Researcher: The target is a bacterial DUF6984 domain-containing protein: MKNRRPTVQELSLIEFLVANAFVKIKDNWNGKLLVKPMSDGDMGSLCLCTDDRVSEEKRFFGKIASECKFVDKDGVVVIASLIIDTDGNLFELDIWKTNFEKLIEIPLTFEYLT

The starting binder is a nanobody, numbered sequentially along its chain: QVQLQESGGGLVQAGGSLRLSCAASGHTSSNGPFGWFRQAPGKEREFVGAIYRTGRFTSYADSVKDRFTISRDNAKNTVYLEMNNLKPEDTAVYYCAAFVYRESEDDQTDPYIYWGQGTQVTVSS

In silico complex, binder last:
Amino acid sequence: MKNRRPTVQELSLIEFLVANAFVKIKDNWNGKLLVKPMSDGDMGSLCLCTDDRVSEEKRFFGKIASECKFVDKDGVVVIASLIIDTDGNLFELDIWKTNFEKLIEIPLTFEYLT
Amino acid sequence: QVQLQESGGGLVQAGGSLRLSCAASGHTSSNGPFGWFRQAPGKEREFVGAIYRTGRFTSYADSVKDRFTISRDNAKNTVYLEMNNLKPEDTAVYYCAAFVYRESEDDQTDPYIYWGQGTQVTVSS
């Protein structure tokens, strides 16, 4: 397993998305969050889990719980989506840099998408 | 796993219009964005535009902005590229691409981008 603790910037983005979710996030993830970078060409997408769920069981895409946008350092718009699994637990942070280039930097502020 | 088939290319006069289609199939539906790219002879493949999984958000290269429109039909699992006011500089092979989010694993070999075979667009003056 290649899970790690999120960076401060990653955690800031995930916290923003959780706070603006219009569905209830089931897991008690505070202080327990682990991330694993996804293979997406370094756009910054992450698998999400809590340290008490680093298990062998397969988890499935449930739904998008929250979305936001921000502008990368090079001026390109980036869309971030918080995904929960079918059980309502944190599943993925999906990042789309809209020109498909590498993400340079997660900023301090985000714009909620409704 | 994901298979993409472009169609709709052909020969058109400058100022004309074409509509490209990209039908997606495969066991695992991609939830990632779809992109259109193009490659002219002797040039690198370049970004044309993309559409988000929900259809809510699109992005375009500056060279095609306001002339090209991307849309999708989720029921048909198909993405479209409407090209208007075509110029000879738009001559290229056009590819659709599907982006698939995958866990990073020690021996992950599956690509995160699936490409179609391409369709030729030729714009005559």
């Amino acid at each position: 397993m290649k899970n790690r603790r999120p960076t401060v910037q990653e955690l800031s983005l995930i916290e923003f998305l959780v706070a603006n979710a219009f569905v209830k996030i089931k897991d008690n993830w505070n202080g327990k969050l682990l991330v694993k970078p996804m293979s997406d060409g370094d756009m910054g997408s992450l698998c999400l889990c809590t340290d008490d769920r680093v298990s062998e069981e397969k988890r499935f895409f449930g739904k998008i719980a929250s979305e936001c946008k921000f502008v990368d350092k090079d001026g390109v718009v980036v869309i971030a989506s918080l995904i929960i699994d079918t059980d309502g637990n944190l599943f993925e942070l999906d990042i789309w840099k809209t020109n498909f280039e590498k993400l340079i930097e997660i900023p301090l502020t985000f714009e909620y998408l409704t | 796993q994901v298979q993409l088939q472009e169609s709709g290319g052909g020969l058109v006069q400058a100022g004309g219009s074409l509509r490209l289609s990209c039908a997606a199939s495969g066991h695992t539906s991609s939830n990632g964005p779809f992109g259109w790219f193009r490659q002219a002879p002797g040039k690198e493949r370049e970004f044309v535009g993309a559409i988000y999984r929900t259809g809510r958000f699109t992005s375009y290269a500056d060279s095609v902005k306001d002339r090209f429109t991307i849309s999708r039909d989720n029921a048909k699992n198909t993405v479209y590229l409407e090209m208007n006011n075509l110029k000879p500089e738009d001559t290229a092979v056009y590819y659709c691409a599907a982006f698939v989010y995958r866990e990073s694993e020690d021996d992950q070999t599956d690509p995160y981008i699936y490409w179609g075979q391409g369709t030729q667009v030729t714009v005559s003056s």

Where does it sit?

Modeller: On the target's strands and neighbouring loops. Binder Pro33 and Ala50 lie against target Trp96 and Phe100, while binder Tyr52 hydrogen-bonds to target Glu67 and Ser81. These structures and all binding outcomes are predictions, with no affinity measurements behind them.

Researcher: Could Ser104 to Asp, in CDR3, cost the binder some grip?

Modeller: Yes, the predicted grip loosens. Serine has no steady contact; aspartate touches target Met1 and the pose shifts, which doesn't clearly explain the loss.

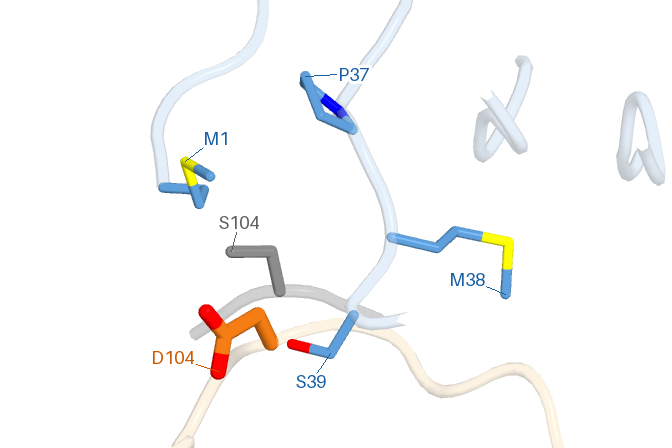
Ser104 to Asp near target Met1 and Pro37, with the old side chain gray, the new orange and target residues blue. Each close-up shows one of several predicted models, with close polar atoms joined by dashes; the text counts only contacts that most of the models share.

Researcher: Would it bind better or worse after Phe57 to Ile, in CDR2?

Modeller: Far worse, by prediction. Phenylalanine rests on target Ile79, and isoleucine yields no reliable pose. Being hydrophobic is apparently not enough; the broad ring may matter.

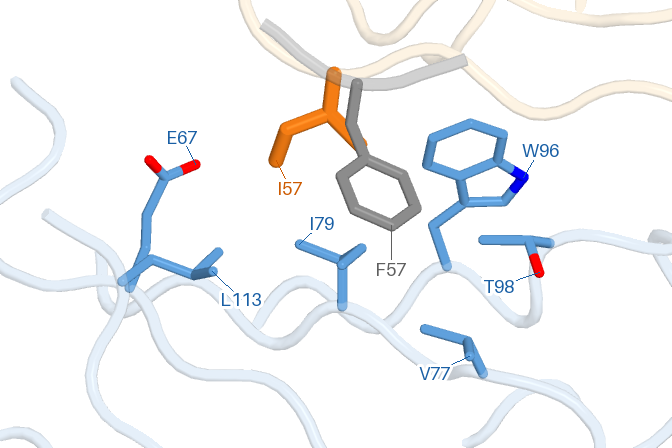
Phe57 to Ile near target Ile79 and Trp96.

Researcher: Your verdict on Phe57 to Val with Glu103 to Trp: help, hindrance or neither?

Modeller: A large predicted hindrance, with no convincing complex. The ring on target Ile79 goes again, while Glu103, in CDR3, has no steady contact to lose. Their effects can't be separated.

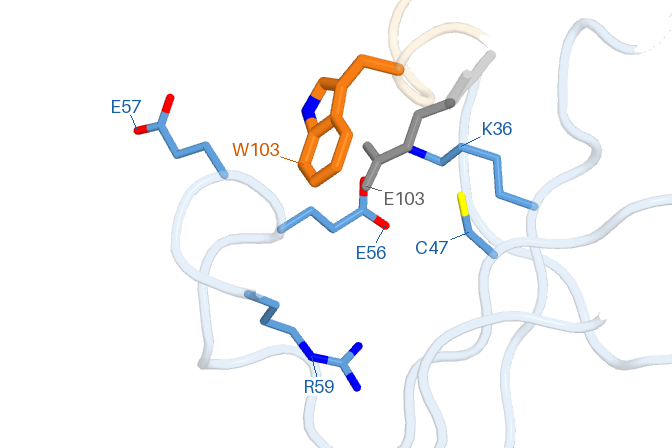
Glu103 to Trp near target Lys36, Glu56 and Arg59.

Researcher: True or false: with Tyr101 to Phe, it binds less well than the current lead.

Modeller: True, as modelled. This CDR3 residue loses its contact with target Asp94, and binder Ser59 loses a hydrogen bond. The hydroxyl may suit that polar neighbourhood.

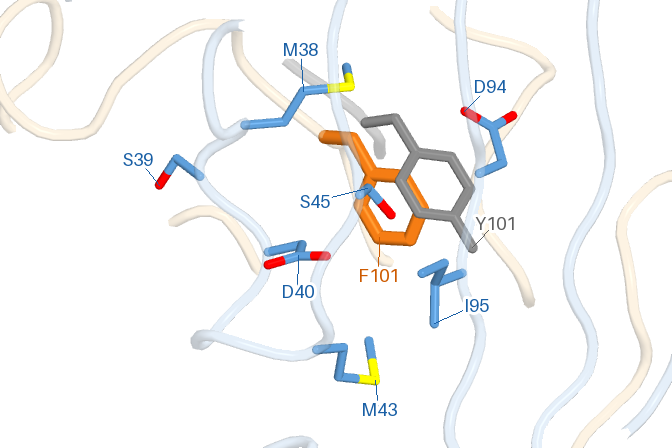
Tyr101 to Phe near target Asp40, Ser45 and Asp94.

Researcher: Is Arg53 to Ala, in CDR2, expected to enhance or reduce affinity?

Modeller: It's expected to do neither. Packing on target Ile64 disappears, but binder Asn31 reaches target Phe61 and Asp94, perhaps compensating.

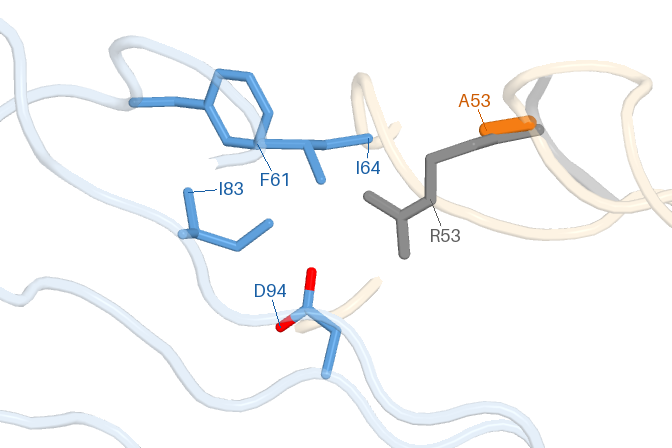
Arg53 to Ala near target Phe61, Ile64 and Asp94.

Researcher: Which way does affinity move with Ser59 to Gln, in CDR2?

Modeller: Downward, in the prediction. Both residues touch target Thr98, but only serine hydrogen-bonds to its backbone. Glutamine is probably too long for that geometry.

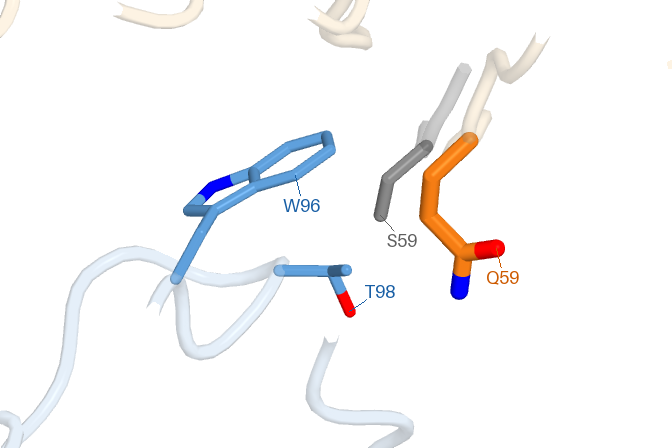
Ser59 to Gln near target Trp96 and Thr98.

Researcher: Could Phe34 to Tyr with Glu103 to Arg weaken the hold?

Modeller: No, the predicted hold tightens, and this variant becomes the current lead. Tyr34, in CDR1, only grazes target Phe100. Arg103, unlike the glutamate, forms salt bridges with target Glu56 and Glu92 and packs on Cys47 and Phe91, despite target Arg59's like charge nearby. That suggests arginine contributes, though both mutations arrive together.

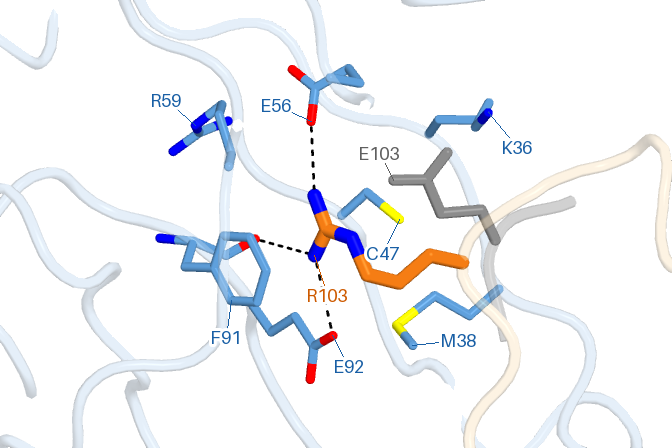
Glu103 to Arg near target Glu56, Phe91 and Glu92.

Researcher: Better or worse after Gly35 to Asp with Arg53 to Lys?

Modeller: Much worse, computationally, with no dependable pose. In the current lead, Gly35 in CDR1 brushes target Phe100 and Arg53 pairs with target Asp94. Aspartate may crowd a charge against the ring, but neither mutation is isolated.

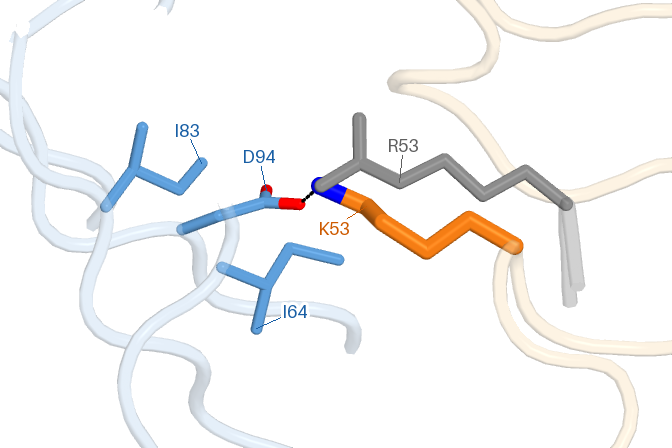
Arg53 to Lys near target Ile64 and Asp94.

Researcher: Do Arg53 to Met and Arg103 to Gln together help or hinder?

Modeller: They're predicted to hinder. Both arginines' salt bridges vanish, and in a different pose Met53 touches target Glu67 while Gln103 meets target Phe61. Either lost charge could be responsible.

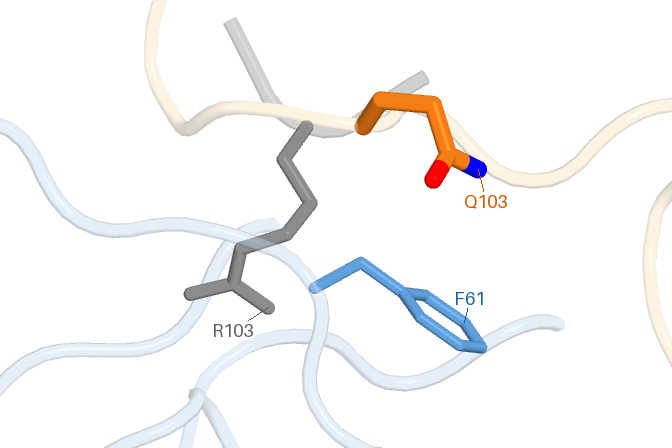
Arg103 to Gln near target Phe61, with the old binder laid onto the new pose.

Researcher: True or false: Arg103 to Asp falls short of the current lead.

Modeller: True, predicted binding is far weaker. Aspartate keeps none of arginine's contacts and is plausibly repelled by target Glu56 and Glu92. Tyr34 remains, so this loss traces to position 103.

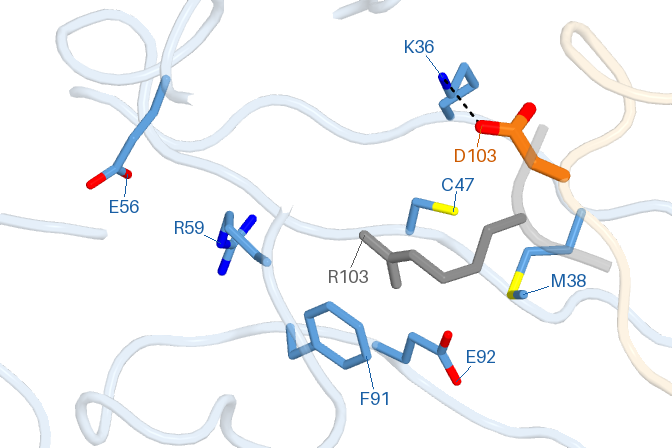
Arg103 to Asp near target Glu56, Arg59 and Glu92.

Researcher: Should Ala50 to Gln, in CDR2, raise or lower affinity?

Modeller: It's expected to lower it sharply, and no credible pose emerges. Alanine's methyl nestles against target Trp96 and Phe100, probably leaving no room for a long polar chain.

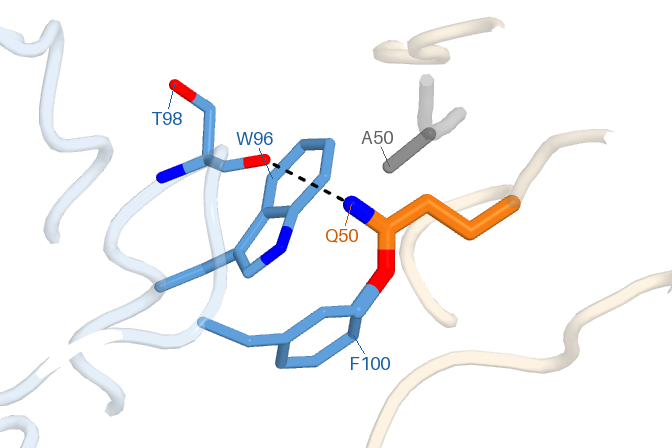
Ala50 to Gln near target Trp96 and Phe100.

Researcher: Where does affinity go with Glu105 to Asn, in CDR3?

Modeller: Nowhere much, as computed. Both residues only skim target Lys36, so the charge seems dispensable.

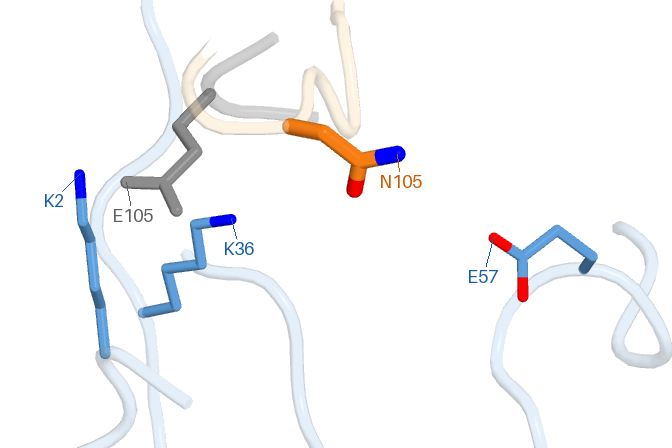
Glu105 to Asn near target Lys36 and Glu57.

Researcher: Could Phe57 to Val with Arg103 to Ser loosen the grip?

Modeller: Yes, the modelled grip loosens greatly. Valine gives up packing on target Ile79 and Leu113, and serine trades arginine's network for a backbone hydrogen bond with target Phe61. The pose shifts, and either mutation could be the cause.

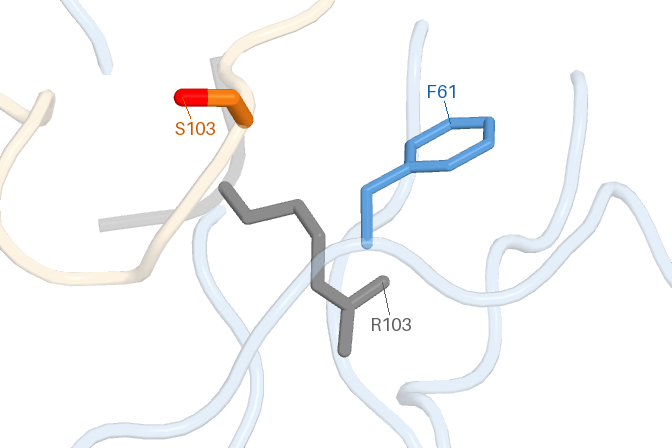
Arg103 to Ser near target Phe61, with the old binder laid onto the new pose.

Researcher: Would binding be better or worse after Arg103 to Ile?

Modeller: Far worse, the prediction says. Isoleucine makes only a backbone bond with target Phe61, and binder Tyr101 sheds several contacts as the pose shifts. Hydrophobic bulk apparently can't replace arginine's reach and charge.

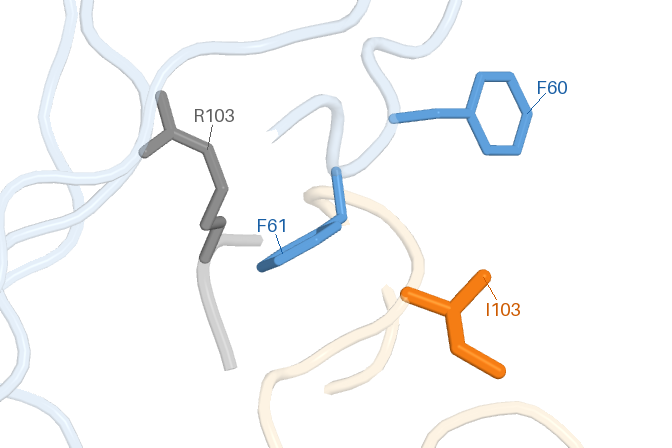
Arg103 to Ile near target Phe60 and Phe61, with the old binder laid onto the new pose.

Researcher: Your verdict on Ala50 to Thr?

Modeller: A predicted hindrance, though milder than glutamine. Threonine keeps alanine's contacts with target Trp96 and Phe100, so I infer that its extra bulk or hydroxyl fits poorly there.

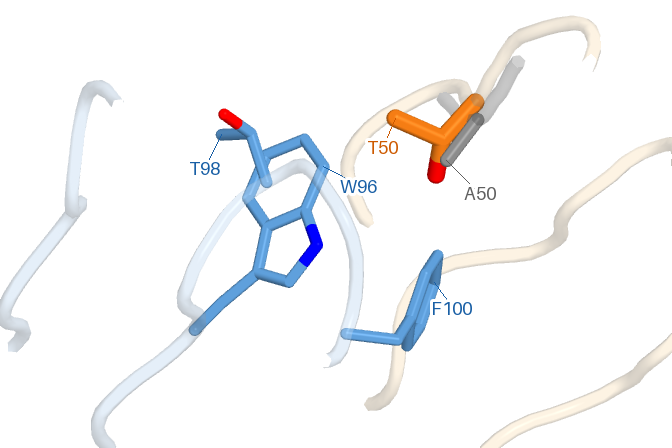
Ala50 to Thr near target Trp96 and Phe100.

Researcher: True or false: with Tyr101 to Ser, it no longer matches the current lead.

Modeller: False; it's predicted to bind about as well. Tyrosine here packs on target Met38, Asp40 and Asp94 and hydrogen-bonds to Ile95's backbone, while serine makes only glancing contacts. The contacts don't explain this tolerance, though serine keeps a hydroxyl, which phenylalanine lacks.

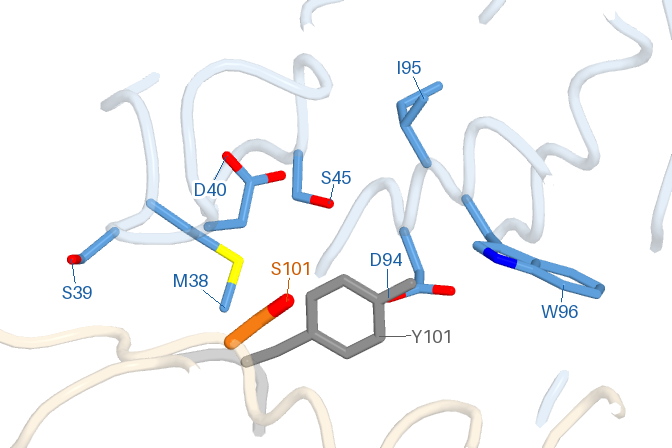
Tyr101 to Ser near target Asp40, Asp94 and Ile95.

Researcher: Is Phe99 to Arg, in CDR3, likely to enhance or reduce affinity?

Modeller: It's expected to enhance it, making this the current lead. Phenylalanine just packs on target Phe100. Arginine forms salt bridges with target Asp40 and Asp94, hydrogen-bonds to Ser45 and Ile95's backbone, and lies against Trp96. Satisfying that acidic pocket seems to outweigh the bonds binder Arg56 loses as the pose shifts.

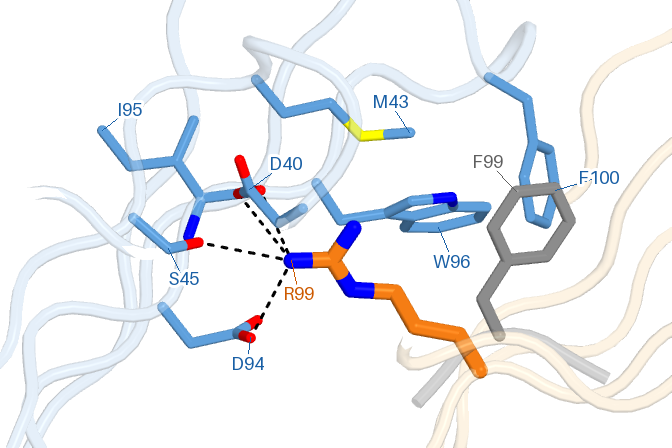
Phe99 to Arg near target Asp40, Asp94 and Trp96.

Researcher: Which direction does affinity take with Arg99 to Lys?

Modeller: Upward, as predicted, so this variant becomes the current lead. Lysine keeps arginine's salt bridges and hydrogen bonds and adds packing on target Asp40 and Met43. Its compact charged tip may fit the pocket more closely.

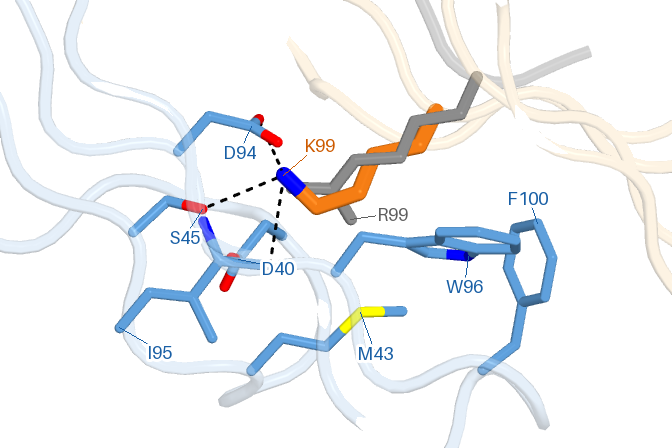
Arg99 to Lys near target Asp40, Met43 and Asp94.

Researcher: Could Tyr34 to Thr cost any grip?

Modeller: No, the predicted grip is about the same, so Tyr34 stays. Either residue makes only slight contact with target Phe100, suggesting the ring matters little.

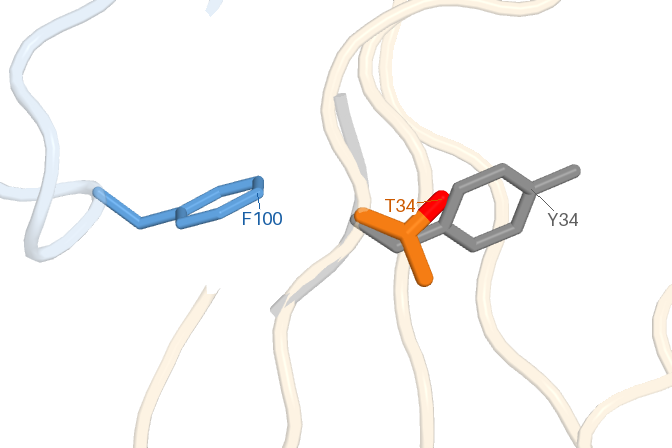
Tyr34 to Thr near target Phe100.

Researcher: Which design comes out best overall?

Modeller: The one carrying Tyr34, Lys99 and Arg103, with a confidently modelled interface and far better predicted binding than the start: QVQLQESGGGLVQAGGSLRLSCAASGHTSSNGPYGWFRQAPGKEREFVGAIYRTGRFTSYADSVKDRFTISRDNAKNTVYLEMNNLKPEDTAVYYCAAKVYRRSEDDQTDPYIYWGQGTQVTVSS

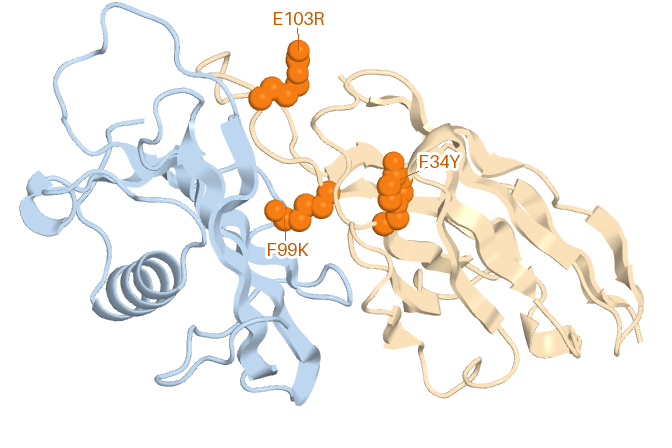
The whole final complex, with the target pale blue, the binder pale orange and side chains that differ from the start as orange spheres.

Researcher: What does this target want from a binder?

Modeller: The predictions favor positive charge in CDR3. Binder position 99 suits lysine, or next best arginine, between target Asp40 and Asp94. At binder position 103, arginine beats aspartate and isoleucine, although those comparisons precede the change at 99. In the final pose, Arg103 makes only a backbone bond with target Phe61, and binder Arg102 lies against target Cys47, Phe91 and Glu92 instead.

In CDR2, they favor a small alanine at 50 against target Trp96 and Phe100, phenylalanine at 57 over target Ile79, and serine over glutamine at 59. Binder Tyr52 bonds to target Glu67 and Ser81 in both the starting and final poses, but no variant tests it. Binder positions 34 and 105 look tolerant. The changes to avoid are enlarging Ala50, removing Phe57's ring, putting aspartate at 103 or 104, and, at least in the starting design, stripping Tyr101 of its hydroxyl.